The target was bacterial ferrous iron transport protein A: MSQPPLSPRPLSQLQPGQSARITGLDGGSAAYRQRLLAFGLIPGTAFTLTRVAPLGDPVEVRLRGYTLTLRRDEAAILRIETL

The starting binder was a nanobody, numbered straight along its chain: QVQLVESGGGLVQAGGSLRLSCAASGRTFNIEFMGWFRQAPGKEREIVGAIDVEYGIKYYADSVRGRVTISRDYAQNTVYLQMNSLKPEDTAVYYCAAQPPKWGALVNILKNYDYWGQGTQVTVSS

Structure prediction before any mutation:
């Protein structure tokens, strides 16, 4: 079954409780992108946005087996498609 | 050489809270991750959580989801583990660990740290 091309969007468009798949990383320093990849935030990975703190920082994402917290401006580097 | 010293362990009743501290000293300028691990009697050591010291990304294992918070005192090279809603199954020796920069998949963040503290006992009574 073929699917249409992905329509990447910034993580900031998700609401808490929504799930998404990472389609790419865009922006930020190369070092920071590599760090996100090391934590398992790679293209193809699914996650659920579980929490955004009242000031927008940090954001909390749940992956299979663990949870990560990220700063909001740095999380904006993740490009996603909603699931 | 990096030395890590844990403190704050002890006996606490179920439902209680405890704050562990890990002070890092020595040649700490090249530490990329700091992590908290625990080992209960007869079990393998497991990660509780970790922090990326430069970017502040925090990792939490599912076994402690929602009950722990890692924080860092940037000026003191100290990392904290705040544990809430403690359960008897949280009884373990808790270890602080530090990792210099390495290429890596998530596995390198979860284990194989280079520097380890001596551990601090946490005992949660029912």
């Amino acid at each position: 079954m073929s699917q249409p091309p992905l329509s990447p969007r910034p993580l900031s468009q998700l609401q808490p409780g929504q799930s998404a798949r990472i389609t790419g990383l865009d922006g930020g320093s190369a070092a920071y992108r590599q760090r996100l990849l090391a934590f398992g935030l790679i293209p193809g990975t699914a996650f659920t946005l579980t929490r955004v703190a009242p000031l927008g920082d940090p954001v909390e994402v749940r992956l299979r087996g663990y949870t990560l917290t990220l700063r909001r401006d740095e999380a904006a580097i993740l490009r996603i498609e909603t699931l | 050489q990096v030395q890590l010293v844990e403190s704050g362990g002890g006996l606490v009743q179920a439902g209680g809270s405890l704050r562990l501290s890990c002070a890092a000293s020595g040649r700490t300028f090249n530490i990329e991750f700091m992590g908290w691990f625990r080992q209960a009697p007869g079990k393998e050591r497991e990660i509780v959580g970790a922090i990326d010291v430069e970017y502040g990304i925090k990792y939490y294992a599912d076994s402690v989801r929602g009950r722990v918070t890692i924080s860092r005192d940037y000026a003191q090279n100290t990392v904290y583990l705040q544990m809430n809603s403690l359960k008897p199954e949280d009884t373990a020796v808790y270890y602080c660990a530090a990792q210099p920069p390495k290429w890596g998949a998530l596995v390198n963040i979860l284990k194989n740290y280079d520097y380890w503290g001596q551990g601090t006992q946490v005992t949660v009574s029912s």

All the structures and binding effects here were computed, and however plausible, none was measured.

We began with phenylalanine in place of the binder's Asp52 and methionine in place of its Leu106, and this variant looked like a far worse binder in the prediction. Asp52, in CDR2, had formed a salt bridge with the target's Arg35. Leu106, in CDR3, had rested against the target's Phe39 and Tyr66, with a backbone hydrogen bond to Ala38. The variant could not be placed reliably, so the start remained our working design.

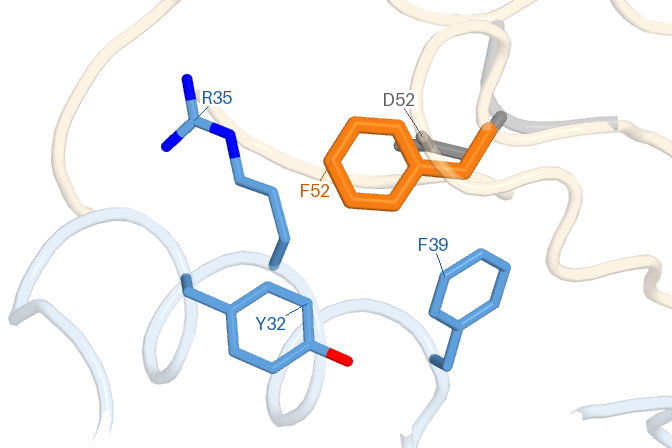
Phenylalanine in place of Asp52 near the target's Tyr32, Arg35 and Phe39, with the old side chain gray, the new one orange and target residues blue. Each close-up shows one of several predicted models, with close polar atoms joined by dashes; the text follows the consensus of the predictions, so the two can differ.

Next came arginine in place of Tyr55, valine in place of Ile57 and leucine in place of Ile109. Predicted binding went down sharply. Tyr55 had lain against the target's Tyr32 and Arg35, Ile57 against its Tyr32, Phe39 and Leu70, and Ile109 against its Ala38 and Phe39. No dependable pose emerged. A positive charge beside the target's Arg35 may have hurt, but so might the reshaped hydrophobic side chains.

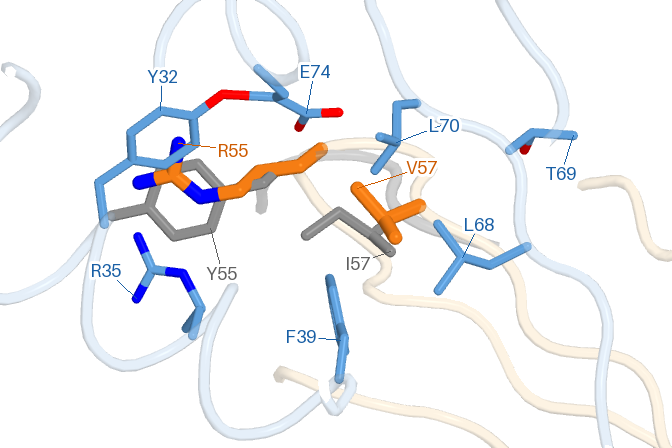
Arginine in place of Tyr55 and valine in place of Ile57, near the target's Tyr32, Arg35, Phe39 and Leu70.

With proline in place of Phe33, asparagine in place of Tyr55 and valine in place of Ile109, the binder was predicted to rank far below the working design. Phe33, in CDR1, had covered the target's Arg35 and Phe39. Removing two rings and shortening Ile109 probably left too little surface against that helix, though the new pose was too uncertain to tell.

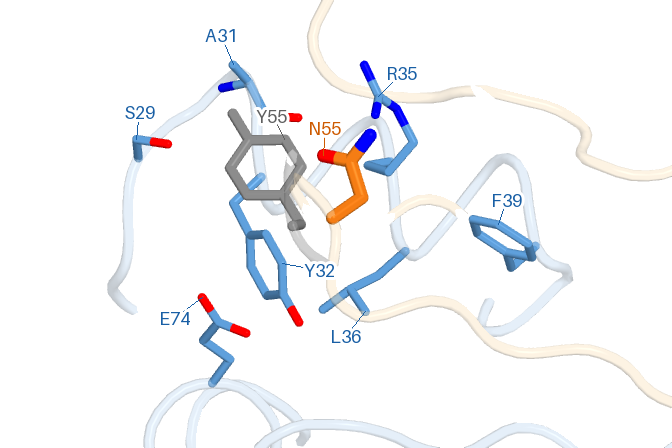
Asparagine in place of Tyr55, laid onto the earlier design's pose, near the target's Tyr32 and Arg35.

The variant with glutamine in place of Asp52, isoleucine in place of Lys58 and glutamate in place of Ile109 was modelled as a much weaker binder. Gln52 still reached the target's Phe39 but lost the salt bridge to Arg35. Position 58 kept its backbone hydrogen bond to the target's Thr69. Glu109 made no lasting contact, as one might expect of a charge facing a greasy patch, and the binder's Leu106 lost hold of the target's Ala38 and Phe39.

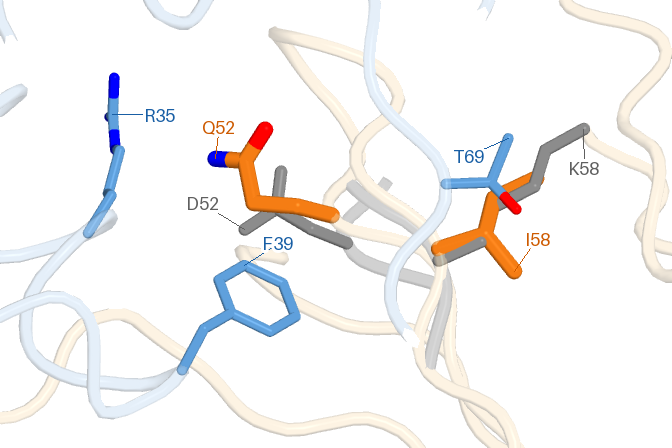
Glutamine in place of Asp52 and isoleucine in place of Lys58, with the target's Arg35, Phe39 and Thr69.

Then we had glycine in place of Asp52, proline in place of Gly104 and tryptophan in place of Leu106. Computed binding fell steeply. Gly104 had only grazed the target's Ala38, but the other substitutions removed a salt-bridge partner and put a bulky ring where leucine had fitted. Without a trustworthy pose, we could not separate their effects.

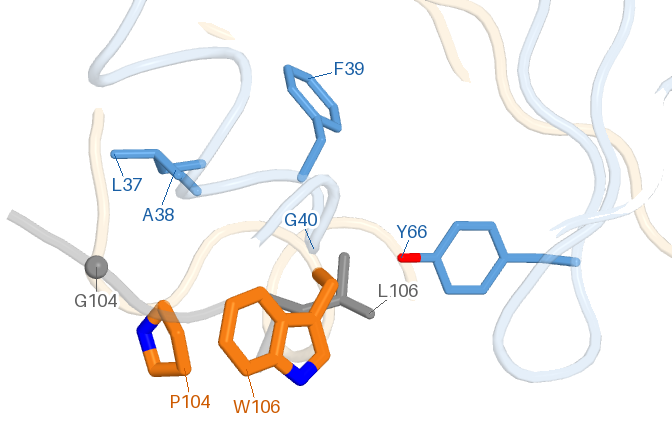
Tryptophan in place of Leu106 and proline in place of Gly104, near the target's Ala38, Phe39 and Tyr66.

With isoleucine in place of Tyr55 and nothing else, the binder was expected to rank far below the working design. Isoleucine still met the target's Tyr32 but not its Arg35. The binder's Phe33 and Asp52 also stopped nestling against Arg35, although its Glu54 moved in, and Leu106 lost its backbone hydrogen bond. I took this to mean that the flat ring helped seat its neighbors, and that being hydrophobic was not enough.

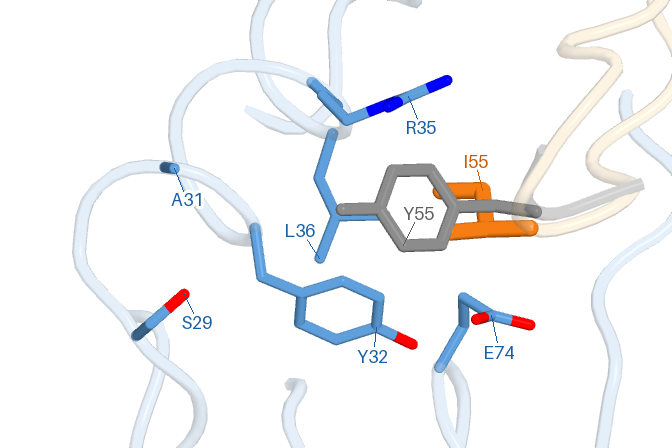
Isoleucine in place of Tyr55, near the target's Tyr32, Arg35 and Glu74.

The variant with isoleucine in place of Lys58, now on its own, looked like a better binder in the prediction and became the working design. The backbone hydrogen bond to the target's Thr69 persisted, while the binder's Ile57 gained and its Glu32 lost close contact with the target's Arg35. Those shifts explained little. Isoleucine favors an extended backbone, so it may have steadied CDR2 along the target's strand.

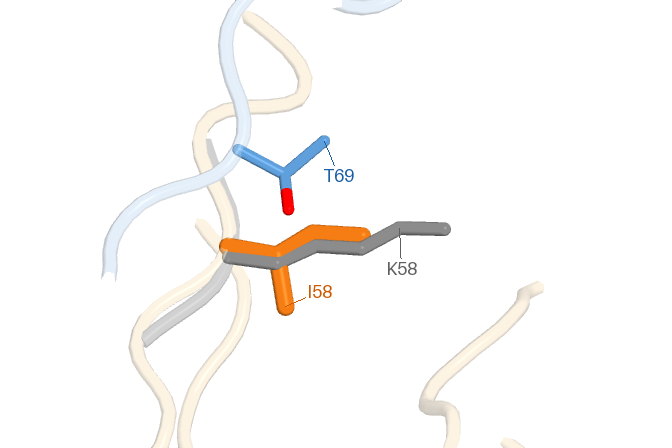
Isoleucine in place of Lys58, beside the target's Thr69.

From there came asparagine in place of Asp52 and glycine in place of Ile58. Predicted binding dropped a long way, and no convincing pose was found. Asparagine kept aspartate's shape without the charge that had paired with the target's Arg35, while glycine could have loosened the backbone bonded to its Thr69.

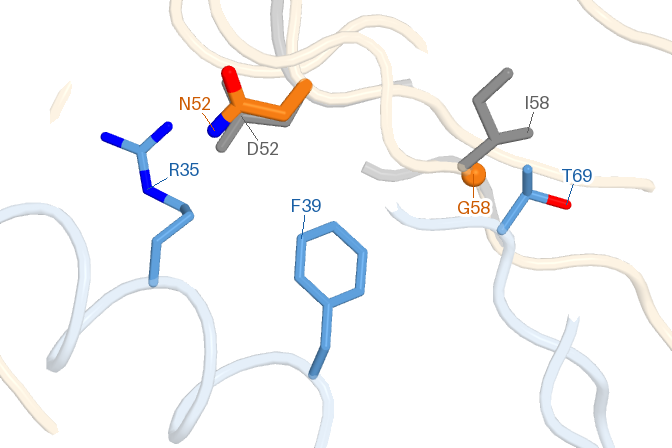
Asparagine in place of Asp52 and glycine in place of Ile58, laid onto the earlier design's pose, with the target's Arg35, Phe39 and Thr69.

With serine in place of Tyr59, the binder was predicted to rank far below the working design. This CDR2 ring had spanned the target's Phe39, Tyr66 and Leu68, linking helix and strand. A small polar side chain presumably could not fill that hydrophobic space, and the model no longer settled on a pose.

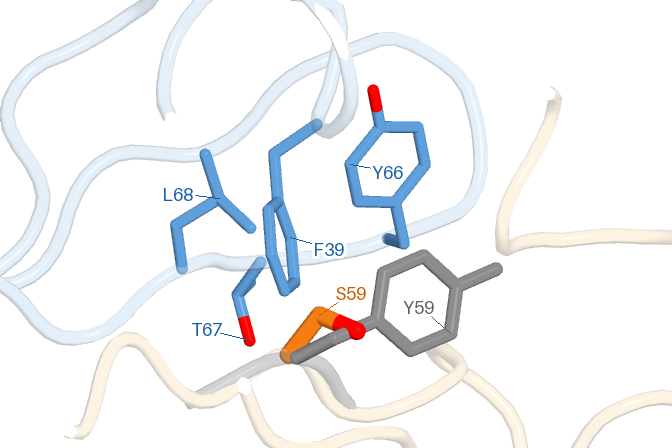
Serine in place of Tyr59, near the target's Phe39, Tyr66 and Leu68.

The variant with glycine in place of Ala105 and proline in place of Leu106 was modelled as a better binder, and both substitutions were carried forward. Gly105, like the alanine, only brushed the target's Ala38. So did Pro106, giving up leucine's hydrogen bond and hydrophobic contacts. Elsewhere the binder's Trp103 reached the target's Gln34, its Phe33 reached Ala38 and its Glu32 regained close contact with Arg35, while Ile57 and Ile109 lost some contacts. Perhaps the pair reshaped CDR3 favorably, but neither could be credited alone.

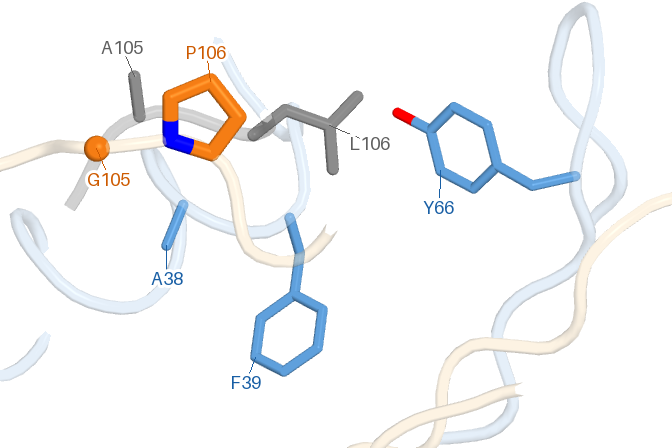
Proline in place of Leu106 and glycine in place of Ala105, near the target's Ala38, Phe39 and Tyr66.

Now take isoleucine in place of Trp103 and alanine in place of Gly105. Expected binding went down. Neither new residue stayed in touch with the target, so the contact with its Gln34 vanished. A salt bridge that the binder's Glu54 had been making to the target's Arg35 also went, as did Tyr59's contact with the target's Phe39, suggesting a shift well beyond CDR3.

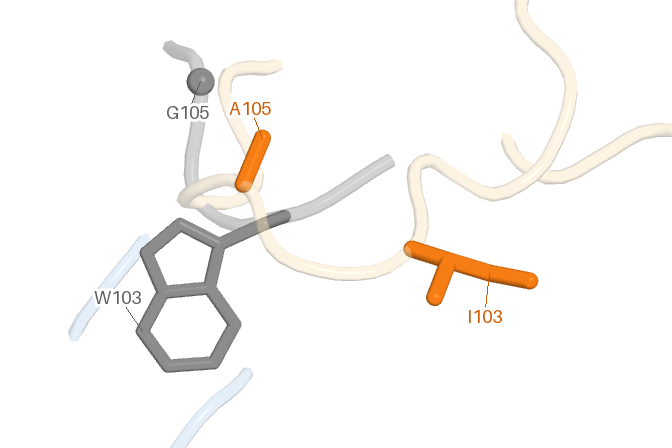
Isoleucine in place of Trp103 and alanine in place of Gly105, with the old binder laid onto the new pose and no target residue close enough to draw.

With glutamate in place of Trp103 and proline in place of Gly104, the binder was computed to rank far below the working design. Trp103 had leaned on the target's Gln34, and Gly104 had skimmed its Gln34 and Leu37, but neither replacement held a contact. The binder's Val107 lost a backbone hydrogen bond to the target's Ala38, and the Glu54 salt bridge broke. The loop had apparently pulled away.

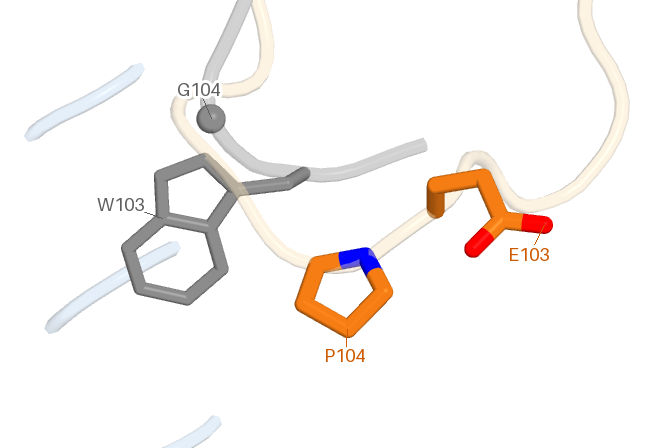
Proline in place of Gly104 and glutamate in place of Trp103, with the old binder laid onto the new pose and no target residue close enough to draw.

The variant with alanine in place of Tyr55 and valine in place of Tyr59 looked like a far worse binder in the prediction, with no credible pose. It removed the rings facing the target's Tyr32 on one side and its Phe39, Tyr66 and Leu68 on the other. That fitted the earlier results from replacing each tyrosine alone.

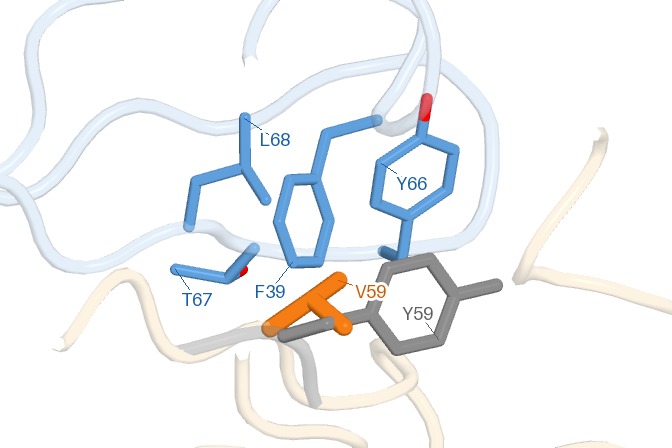
Valine in place of Tyr59, near the target's Phe39, Tyr66 and Leu68.

Next were glutamine in place of Asp52, threonine in place of Gly56 and lysine in place of Ile57. Modelled binding fell heavily, and the pose was unresolved. Glutamine removed a charge facing the target's Arg35, and threonine added bulk near its Thr69 and Glu74. Lysine brought a charge to where isoleucine had met the target's Phe39 and Leu70, probably a poor match.

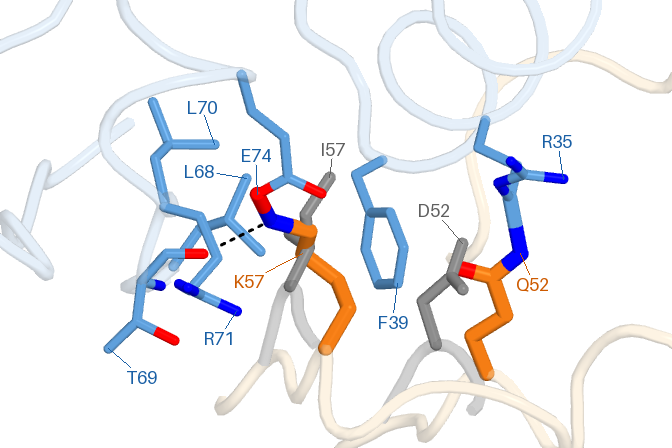
Lysine in place of Ile57 and glutamine in place of Asp52, near the target's Arg35, Phe39, Leu70 and Glu74.

With valine in place of Pro100, the binder was predicted to rank far below the working design. Neither residue made lasting contact with the target. Yet the binder's Glu32 and Glu54 loosened their hold on the target's Arg35, and its Phe33 left Ala38. I inferred that this proline braced CDR3 and, through it, the neighboring loops.

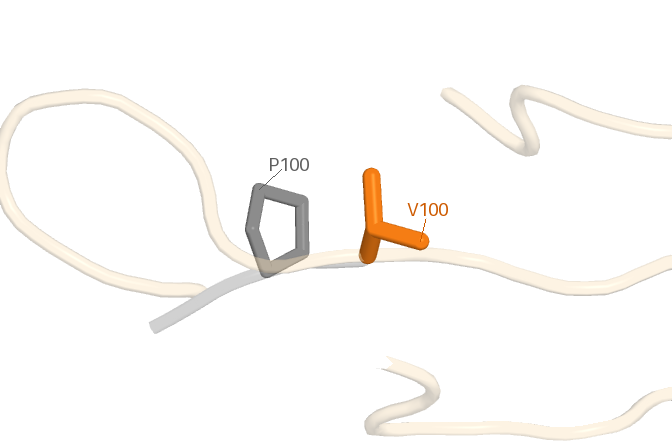
Valine in place of Pro100, with no target residue close enough to draw.

The variant with aspartate in place of Glu32, serine in place of Glu54 and phenylalanine in place of Val107 was modelled as a worse binder. Asp32 preserved its salt bridge to the target's Arg35, whereas Ser54 could not. Phe107 kept contact with the target's Phe39 and reached Tyr66, but lost valine's backbone hydrogen bond to Ala38. The larger ring may have pushed the loop out of position.

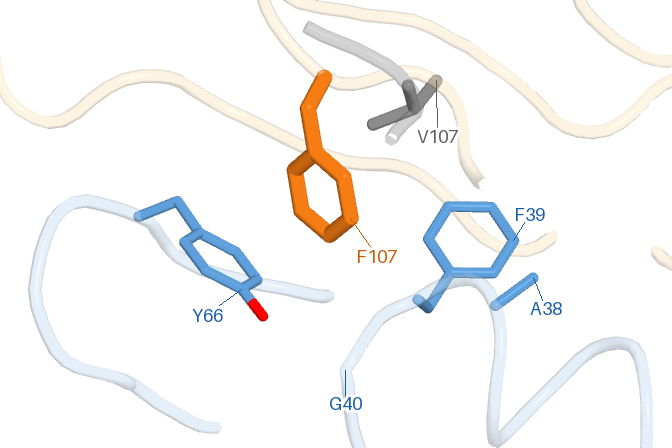
Phenylalanine in place of Val107, with the old binder laid onto the new pose, near the target's Ala38, Phe39 and Tyr66.

Then came tryptophan in place of Asp52, aspartate in place of Glu54 and proline in place of Gly104. Predicted binding went up, making this the working design. Positions 52 and 54 both lost their salt bridges to the target's Arg35, and Asp54 made no steady contact. Instead, Trp52 spread across the target's Tyr32, Arg35 and Phe39. Pro104 lay against Arg35 and hydrogen-bonded through its backbone to the target's Gln34, while the binder's Pro101 backbone bonded to Arg35. Tyr55 and Trp103 let go of the target's Arg35 and Gln34, respectively.

Enclosing the arginine seemed to compensate for the lost charge pairs. Still, no substitution was isolated, and both Pro104 and an aromatic residue at 52 had fared badly in other company.

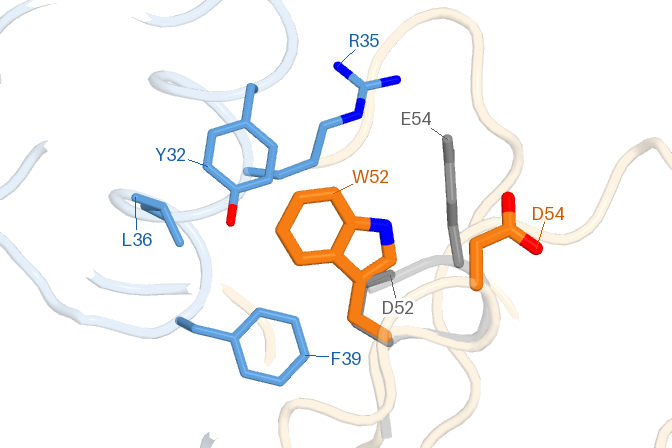
Tryptophan in place of Asp52 and aspartate in place of Glu54, near the target's Tyr32, Arg35 and Phe39.

With lysine in place of Tyr55, glycine in place of Tyr59 and isoleucine in place of Val107, the binder was expected to rank below the working design. Lys55 scarcely reached the target's Tyr32 and Glu74, where the ring had rested, and Gly59 left its Phe39 and Leu68 largely uncovered. Ile107 kept the backbone bond to the target's Ala38 and, along with the binder's Asn108, gained contact with Tyr66. That apparently did not make up for the missing rings.

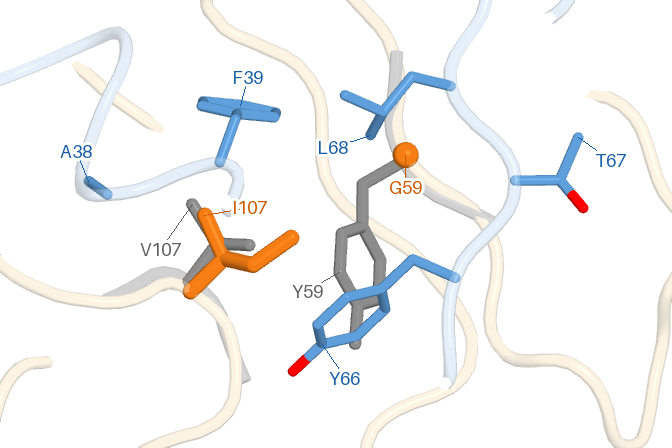
Glycine in place of Tyr59 and isoleucine in place of Val107, near the target's Ala38, Phe39, Tyr66 and Leu68.

The variant with serine in place of Ala50, asparagine in place of Gly105 and leucine in place of Pro106 looked like a far worse binder in the prediction, and could not be placed with confidence. Ala50 had only grazed the target's Phe39, and the other two its Ala38, so lost contacts explained little. The shape of CDR3 may have depended on the glycine and proline, or serine may have been unwelcome beside that ring.

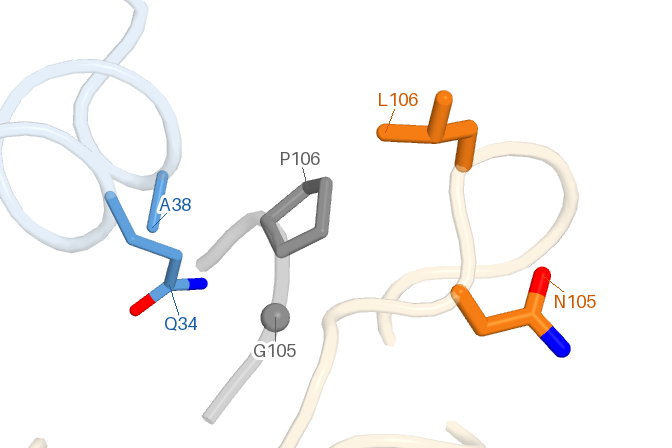
Leucine in place of Pro106 and asparagine in place of Gly105, laid onto the earlier design's pose, near the target's Gln34 and Ala38.

The best design overall therefore carried Trp52, Asp54, Ile58, Pro104, Gly105 and Pro106. It was predicted to bind far better than the start, with a confidently modelled interface.

Its sequence was: QVQLVESGGGLVQAGGSLRLSCAASGRTFNIEFMGWFRQAPGKEREIVGAIWVDYGIIYYADSVRGRVTISRDYAQNTVYLQMNSLKPEDTAVYYCAAQPPKWPGPVNILKNYDYWGQGTQVTVSS

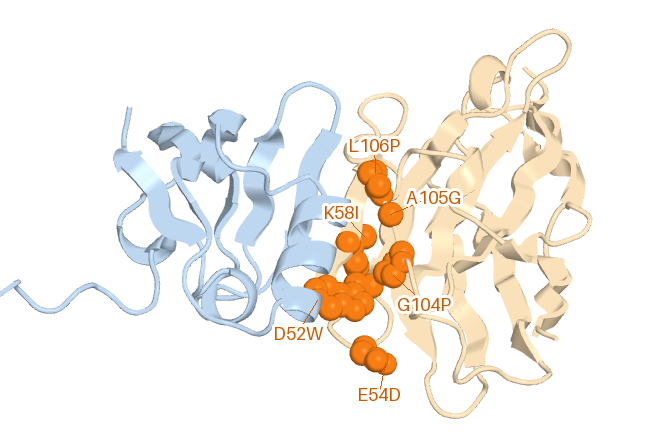
The whole final complex, with the target pale blue, the binder pale orange and the side chains that differ from the start as orange spheres.

So what did this target want? The predictions favored broad, mostly aromatic cover over its Tyr32, Arg35 and Phe39, supplied by the binder's Phe33, Trp52 and Tyr55, with an acidic residue at binder position 32 pairing with Arg35. They favored a hydrophobic Ile57 against the target's Phe39 and Leu70, and Tyr59 bridging its Phe39, Tyr66 and Leu68. The two tyrosines had the clearest support, since replacing either alone was costly.

They also favored backbone pairing, from the binder's Ile58, Tyr60 and Asp62 to the target's Thr69, Thr67 and Gly65, with a strand-friendly side chain at 58. In CDR3, they favored prolines at 100, 104 and 106 and glycine at 105, though only Pro100 was tested alone, with the backbones of Pro101, Pro104 and a compact Val107 bonding to the target's helix.

The things to avoid, by these predictions, were shrinking the tyrosines, replacing Pro100 and, less certainly, putting charges against the hydrophobic patch or removing the charge at 52 without a large ring to take its place.